Nanobody mutations at the interface with pyocin activator protein PrtN

The target, PrtN from Alteromonadales: MNTAFALLARYGKSELELREICVDYFGITPETANQKAKAHALPVPTFKLRNSERSPTLVKVEDLAAYIDKQHQAAKEEWDLIQAAKY

The starting nanobody (VHH): EVQLVESGGGLVQPGGSLTLSCAASGFTVSSYFIAWYRQAPGKKRELVAGIDDSSKTYYDDSVKGRFTISRDNAKNSVYLQMNSLRAEDTAVYYCARTEESKRRGPYTVWGQGTLVTVSS

Predicted starting complex, target first:
Amino acid sequence: MNTAFALLARYGKSELELREICVDYFGITPETANQKAKAHALPVPTFKLRNSERSPTLVKVEDLAAYIDKQHQAAKEEWDLIQAAKY
Amino acid sequence: EVQLVESGGGLVQPGGSLTLSCAASGFTVSSYFIAWYRQAPGKKRELVAGIDDSSKTYYDDSVKGRFTISRDNAKNSVYLQMNSLRAEDTAVYYCARTEESKRRGPYTVWGQGTLVTVSS
């Protein structure tokens, strides 16, 4: 299944609020996530639709999906190396 | 108030075609991600196809090339054109919209479902 498709089905929108997803996908609180976003320290791009401090910080579904797939691919490669070494 | 009503299901022979409709009320269909799911007897409900607010379409690998999702904004409806139907496509088909809840996170609104039977 396409990861972006699954995320769209889960959340129903193509731009996700960072506060909605930060615990599940980054393991950090919304407050920490906002600080990391300002510092460009998150593993995905973030943005705002309006030039306002009150505007929510957003992540595009495609960028979150790409991050998930990258983490999975890295883990799969390590897992494969370990399995191959058992011979 | 938010409602999704599926129609167009029926009995069809393998290799046949069928068009499902999802009529929406209480919201503007073009502003949301709308998806088709299906559930065969004894199986889990599975995601089949989706269309987002930019009209980009998504398909599960099992139906890619055979099914086409589309939207008619004037009729506030979403369609699933199913071609080259197979016995394994037999299921109840649901259209759905996921809503955001401030307190509970994502929440899915389901239609009642329409039965598709592919049989000789």
């Amino acid at each position: 299944m396409n990861t972006a498709f699954a995320l769209l089905a889960r959340y129903g929108k193509s731009e996700l609020e960072l506060r909605e997803i930060c615990v599940d996908y980054f393991g950090i609180t919304p407050e920490t996530a906002n600080q990391k976003a300002k510092a460009h320290a998150l593993p995905v791009p973030t943005f705002k639709l309006r030039n306002s401090e009150r505007s929510p910080t957003l992540v595009k579904v495609e960028d979150l999906a790409a991050y998930i797939d990258k983490q999975h691919q890295a883990a799969k490669e390590e897992w494969d190396l370990i399995q191959a070494a058992k011979y | 108030e938010v409602q999704l009503v599926e129609s167009g299901g029926g009995l069809v022979q393998p290799g046949g075609s069928l068009t499902l409709s999802c009529a929406a009320s209480g919201f503007t269909v073009s502003s949301y991600f709308i998806a088709w799911y299906r559930q065969a007897p004894g199986k889990k409900r599975e995601l089949v196809a989706g269309i987002d607010d930019s009209s980009k379409t998504y398909y599960d690998d099992s139906v890619k090339g055979r099914f086409t999702i589309s939207r008619d904004n004037a009729k506030n409806s979403v369609y699933l054109q199913m071609n080259s139907l197979r016995a394994e496509d037999t299921a109840v088909y649901y259209c759905a919209r996921t809503e955001e809840s401030k307190r509970r996170g994502p929440y899915t609104v389901w239609g009642q479902g329409t039965l598709v039977t592919v049989s000789s």

The site centres on a helix near the target's N-terminus, where F5, L8 and A9 offer a hydrophobic surface, and continues through Y11 into the loop at G12 and K13. The binder covers the hydrophobic part with F33, L47 and Y58, while its CDR3 loop meets the end of the helix. Numbering is sequential along each chain and follows no antibody scheme. All structures and binding outcomes here are computed predictions, not measurements.

Step 1. In CDR2, binder Y59 only grazes target F5. What does Y59E do?

Result: Predicted binding is about the same, and Y59 stays. Glutamate grazes F5 too, which suggests that the aromatic ring adds little here.

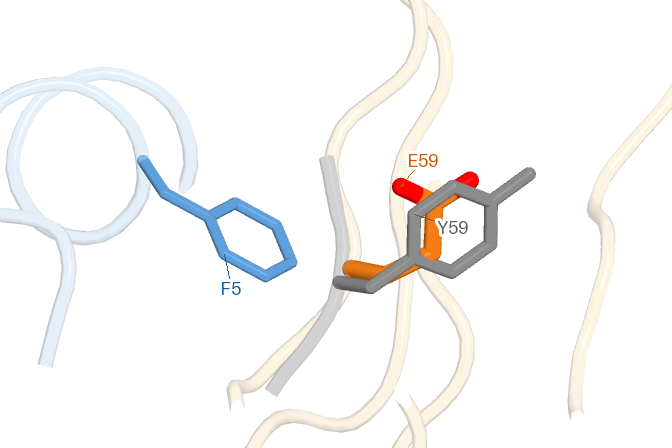
Y59E near target F5, with the old side chain in gray, the new one in orange and the target in blue. Here and below, any dashes link polar atoms that lie close in one sampled model; the text counts only contacts that most of the models share.

Step 2. Neither binder D52 in CDR2 nor K102 in CDR3 keeps a steady contact with the target. How does D52A/K102R fare?

Result: The pair is predicted to bind more tightly and becomes the best design so far. A52 rests against target L8, and R102 forms a salt bridge with target E20, though close to the positive R19. Binder F33 and D53 gain hydrogen bonds to target G12 and S14 respectively, while a few contacts go, including binder E100's salt bridge to target K13. Removing a charge beside leucine plausibly helps, but this step cannot separate the two mutations.

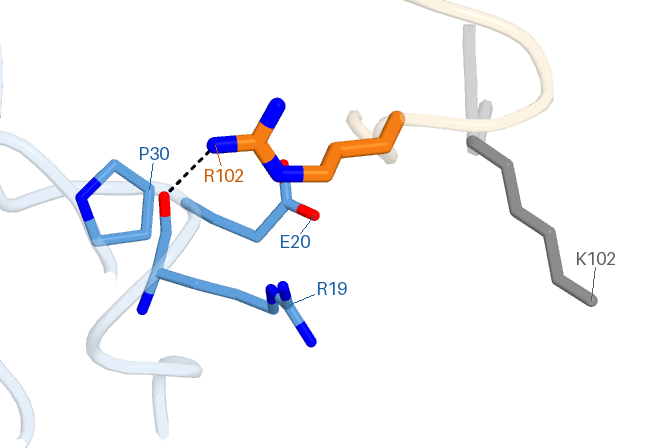
K102R with target R19, E20 and P30.

Step 3. Binder S54 in CDR2 brushes target S14. What follows from S54N?

Result: The modelled interaction gets stronger, and N54 is carried forward. It still only brushes S14, and binder R102 loses its packing against target E20, so the contacts do not explain the gain.

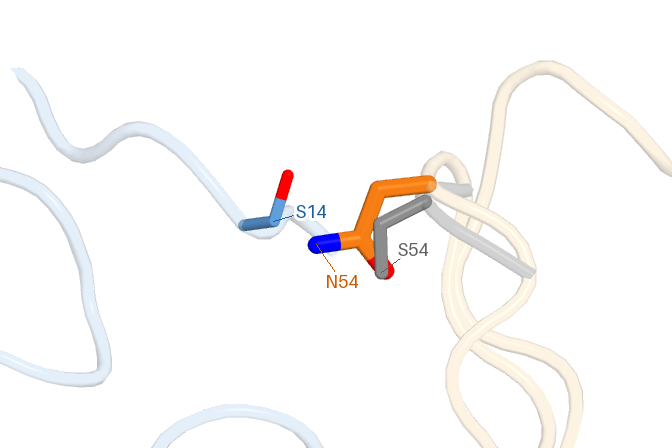
S54N beside target S14.

Step 4. Binder Y58 in CDR2 lies against target A4, F5 and L8 and hydrogen-bonds to E62. What is the effect of Y58L?

Result: By the model, this variant is far less likely to bind, and Y58 stays. No reliable complex emerges. Leucine is hydrophobic but lacks the broad ring and the hydroxyl, one or both of which appear to matter.

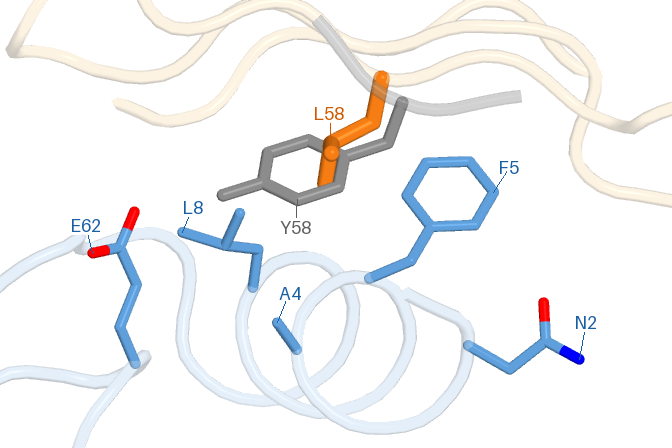
Y58L with target N2, A4, F5, L8 and E62.

Step 5. Binder T98 in CDR3 touches target A9 and R10 and hydrogen-bonds to the A9 backbone. How does T98R compare?

Result: It performs about equally in silico and is not kept. R98 bonds to the backbone of target R10 and lies along R10, Y11 and G12, while binder E100 loses contact with Y11. The gains and losses may cancel.

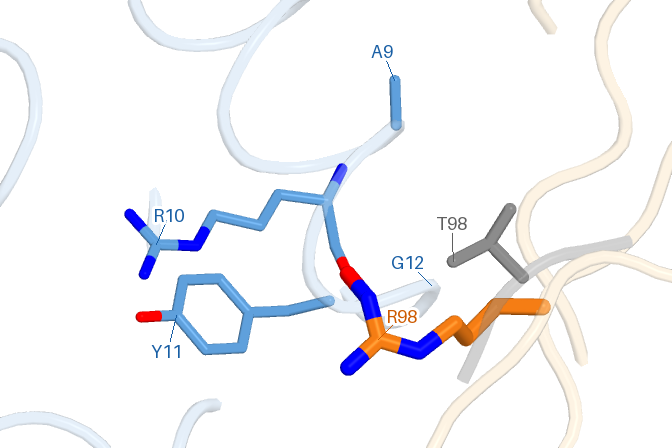
T98R with target A9, R10, Y11 and G12.

Step 6. Binder F33 in CDR1 contacts target F5, L8, A9 and G12, with a backbone hydrogen bond to G12. Binder G50 in CDR2 skims F5. What happens with F33H/G50R?

Result: The pair is expected to hurt badly and is dropped. The model cannot place the binder with confidence. Both mutations bring polar groups to a hydrophobic surface, and either could be responsible.

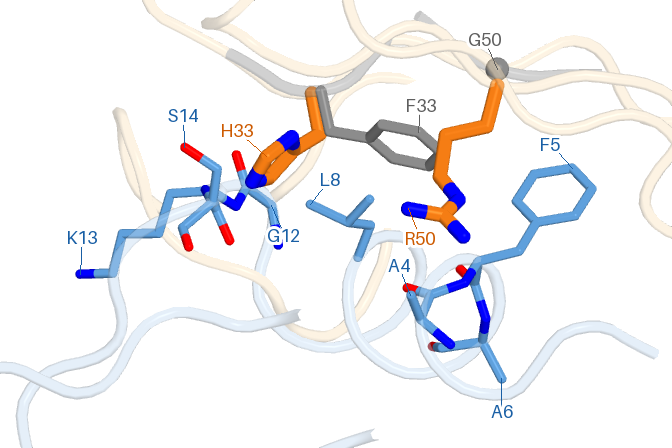
F33H/G50R laid onto the earlier design's pose, near target F5, L8 and G12.

Step 7. Binder A52 sits against target L8. What does A52G change?

Result: The variant is predicted to bind more weakly, so A52 remains. Glycine loses the L8 contact, and new CDR3 contacts with target R10 and E20 do not make up for it. Alanine's methyl group probably supplies useful packing and may also steady the loop.

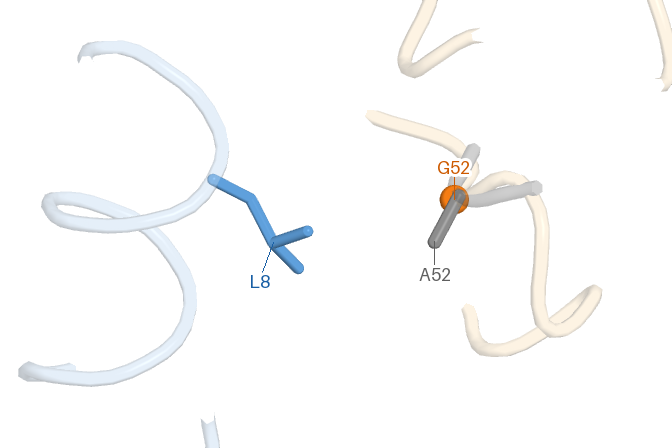
A52G beside target L8.

Step 8. Binder E99 in CDR3 hardly reaches target Y11. How does E99F do?

Result: The modelled interaction is essentially unchanged, and E99 stays. The new ring finds no lasting contact, while binder T98 and E100 lose some packing. A hydrophobic group seems to offer little without a surface to meet.

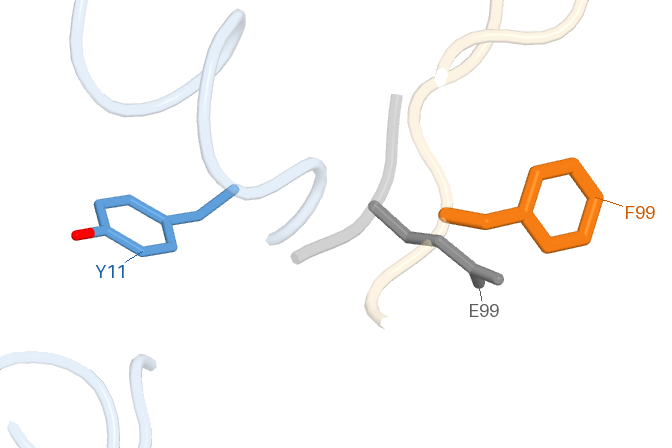
E99F near target Y11.

Step 9. Binder Y59 makes only glancing contact with target F5. What about Y59P?

Result: It underperforms in silico and is set aside. The glancing contact persists, and binder R102 even regains its salt bridge with target E20. Since glutamate is tolerated here, the likely cost is proline's constraint on the backbone.

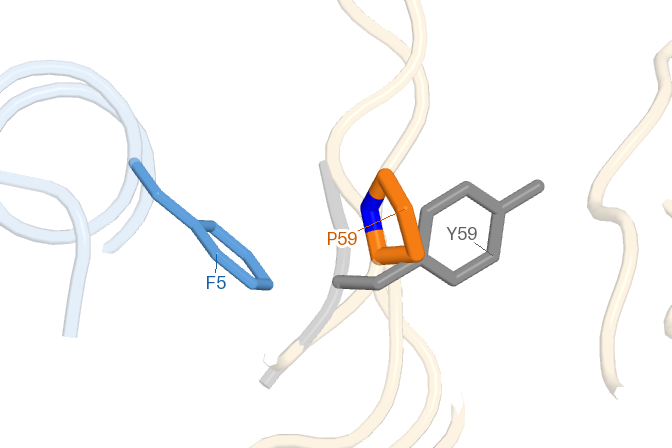
Y59P near target F5.

Step 10. Binder F33 spans target F5, L8, A9 and G12. What does F33V do on its own?

Result: Predicted binding is far weaker, with no dependable placement of the binder, and F33 is retained. Hydrophobic character alone appears insufficient, as the short, branched valine probably cannot cover the same surface.

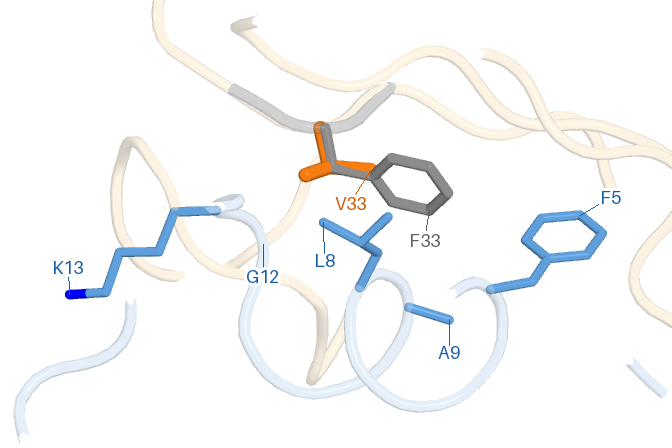
F33V laid onto the earlier design's pose, with target F5, L8, A9, G12 and K13.

Step 11. Binder G50 and Y59 each touch target F5 lightly. How does G50R/Y59F fare?

Result: The model rates it much less likely to bind and settles on no clear complex, so neither mutation is kept. Y59F removes only a hydroxyl, making the bulky, charged R50 the likelier cause, though it is not tested alone.

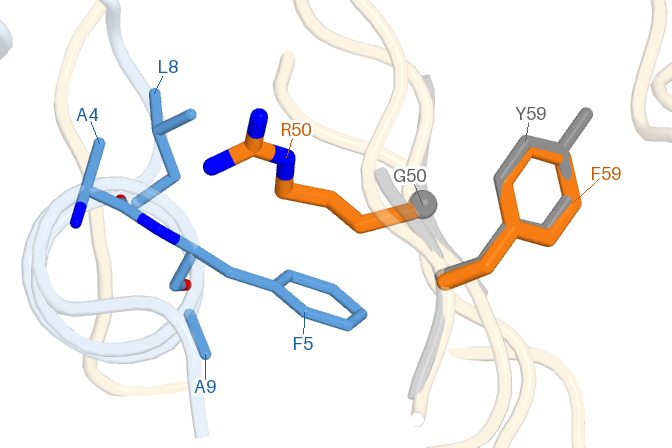
G50R/Y59F laid onto the earlier design's pose, with target A4, F5, L8 and A9.

Step 12. Binder F33 covers the target's hydrophobic patch, and binder E99 grazes target Y11. What comes of F33W/E99R?

Result: The pair underperforms severely in silico and is discarded. Its position on the target is uncertain. Tryptophan may be too large for the space phenylalanine fills, although R99 could contribute.

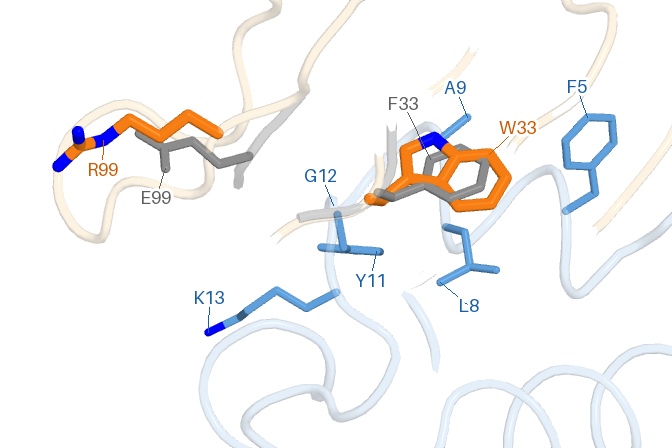
F33W/E99R with target F5, L8, A9, Y11, G12 and K13.

Step 13. Binder G50 skims target F5, and binder N54 skims target S14. What is the effect of G50I/N54D?

Result: The modelled interaction gets much weaker, with no convincing complex, and the pair is dropped. Isoleucine may crowd the interface, as suspected for arginine at position 50, but the new charge at 54 cannot be excluded.

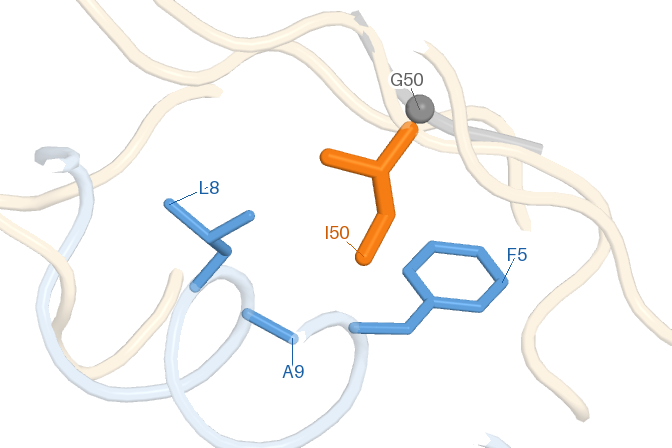
G50I laid onto the earlier design's pose, with target F5, L8 and A9.

Step 14. Binder D53 in CDR2 leans on target K13 and hydrogen-bonds to the backbone and side chain of S14. Binder Y59 grazes target F5. How does D53N/Y59M compare?

Result: These mutations are expected to hurt and are not kept. N53 preserves both bonds to S14 and adds one to target E15, and binder E100 gains a salt bridge with target R10. The contacts do not account for the decline, and neither mutation can be singled out.

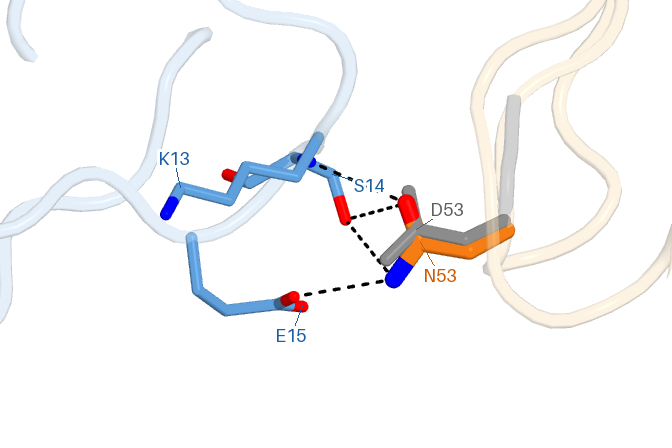
D53N with target K13, S14 and E15.

Step 15. Binder F33 lies on the target helix around F5 and L8, while binder D53 holds the target loop at K13 and S14. What does F33M/D53G do?

Result: This variant is predicted to bind far more weakly and is left behind. No trustworthy arrangement emerges. Flexible methionine may replace the ring poorly, and glycine has no side chain to bond with S14.

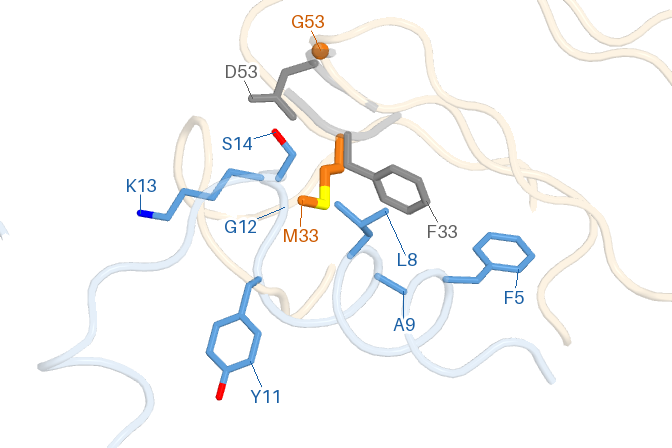
F33M/D53G laid onto the earlier design's pose, near target F5, L8, K13 and S14.

Step 16. In the best design so far, binder R102 sits near the like-charged target R19. What follows from R102Q?

Result: Predicted binding holds about level, so R102 stays. Glutamine bonds to the backbone of target R19 and touches E20, while binder E100 pairs with target R10. A positive charge at 102 appears dispensable.

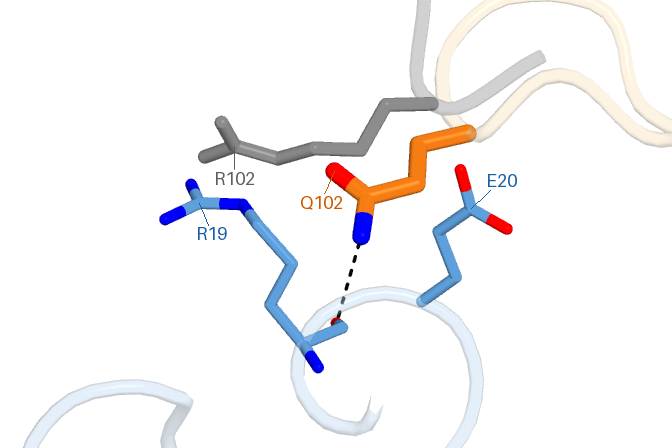
R102Q with target R19 and E20.

Step 17. Binder F33 meets target F5, L8, A9 and G12, and binder D53 bonds to target S14. How does F33K/D53N fare?

Result: Binding is far less likely by the model, which finds no reliable fit, and the pair is rejected. D53N also appears in the milder loss of step 14, so suspicion falls mainly on trading the ring for a charge against the hydrophobic patch.

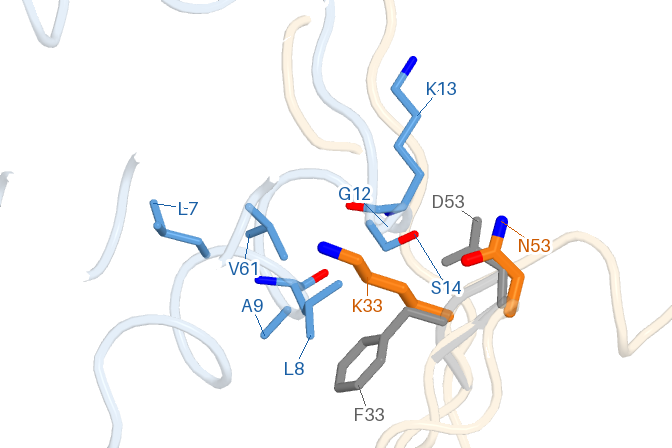
F33K/D53N laid onto the earlier design's pose, near target L8, A9, G12, K13 and S14.

Step 18. Binder E100 in CDR3 rests against target Y11. What does E100Y do?

Result: It outperforms by a wide margin in silico and becomes the best design so far. Y100 packs against target R10, Y11 and E20 and hydrogen-bonds to D24. Binder R102 gains contacts with target E20 and V23, while binder T98 loses its packing on A9. Tyrosine probably suits this spot because its ring fills space, its hydroxyl can bond to an acid, and it brings no negative charge near E20 and D24.

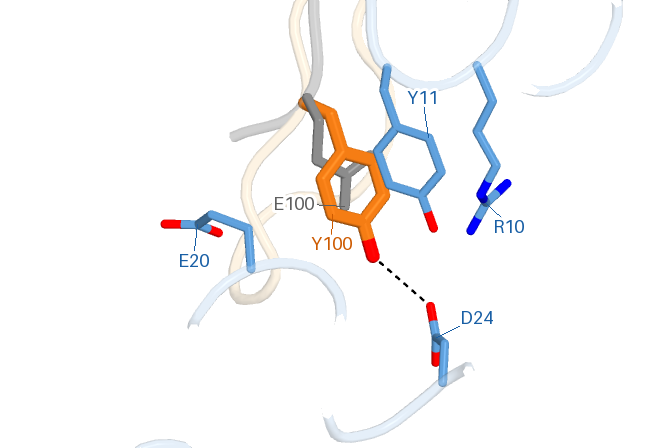
E100Y with target R10, Y11, E20 and D24.

Step 19. Binder D53 touches target K13 and bonds to S14, and binder Y58 covers target A4, F5 and L8 and bonds to E62. What happens with D53Y/Y58K?

Result: The modelled interaction becomes far weaker, leaving the binder's placement unresolved, and neither mutation is kept. Losing Y58 could be enough, given step 4, though a bulky residue at 53 may also disturb the loop contacts.

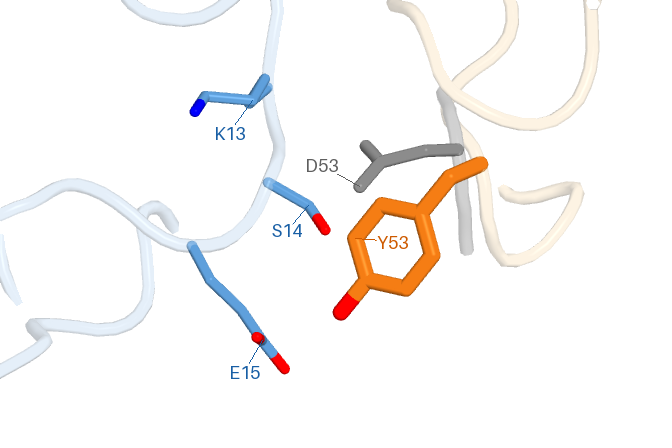
D53Y laid onto the earlier design's pose, with target K13, S14 and E15.

The best design overall carries D52A/S54N/E100Y/K102R. It is predicted to bind much more tightly than the start, and its interface is modelled with confidence.

Its sequence: EVQLVESGGGLVQPGGSLTLSCAASGFTVSSYFIAWYRQAPGKKRELVAGIADNSKTYYDDSVKGRFTISRDNAKNSVYLQMNSLRAEDTAVYYCARTEYSRRRGPYTVWGQGTLVTVSS

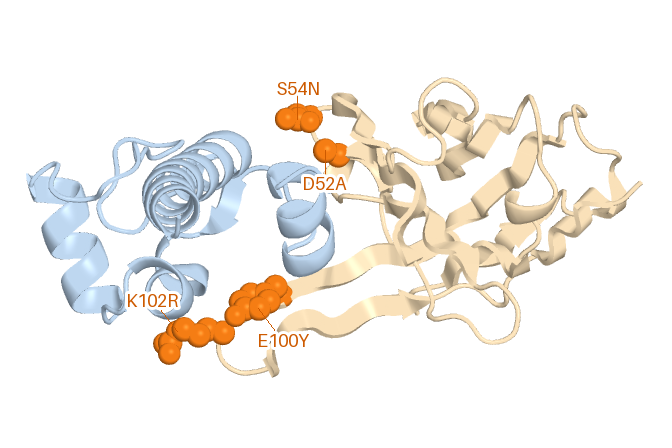
The whole final complex, with the target in pale blue, the binder in pale orange and the side chains that differ from the start as orange spheres.

Against PrtN, the predictions favor three aromatic residues on the binder. F33 covers target F5, L8, A9 and G12. Y58 covers A4, F5 and L8 and bonds to E62. Y100 lies against R10, Y11 and E20 and bonds to D24. Around these, they favor a small nonpolar alanine at binder position 52 against target L8 and, for less clear reasons, asparagine at 54. Binder D53 hydrogen-bonds to target S14 and seems worth keeping, though it is never changed alone. Binder positions 59, 98, 99 and 102 each tolerate at least one quite different side chain.

The predictions argue against replacing binder F33 or Y58, and against glycine at 52 or proline at 59. Large side chains at 50 also look risky, although that evidence comes only from paired mutations.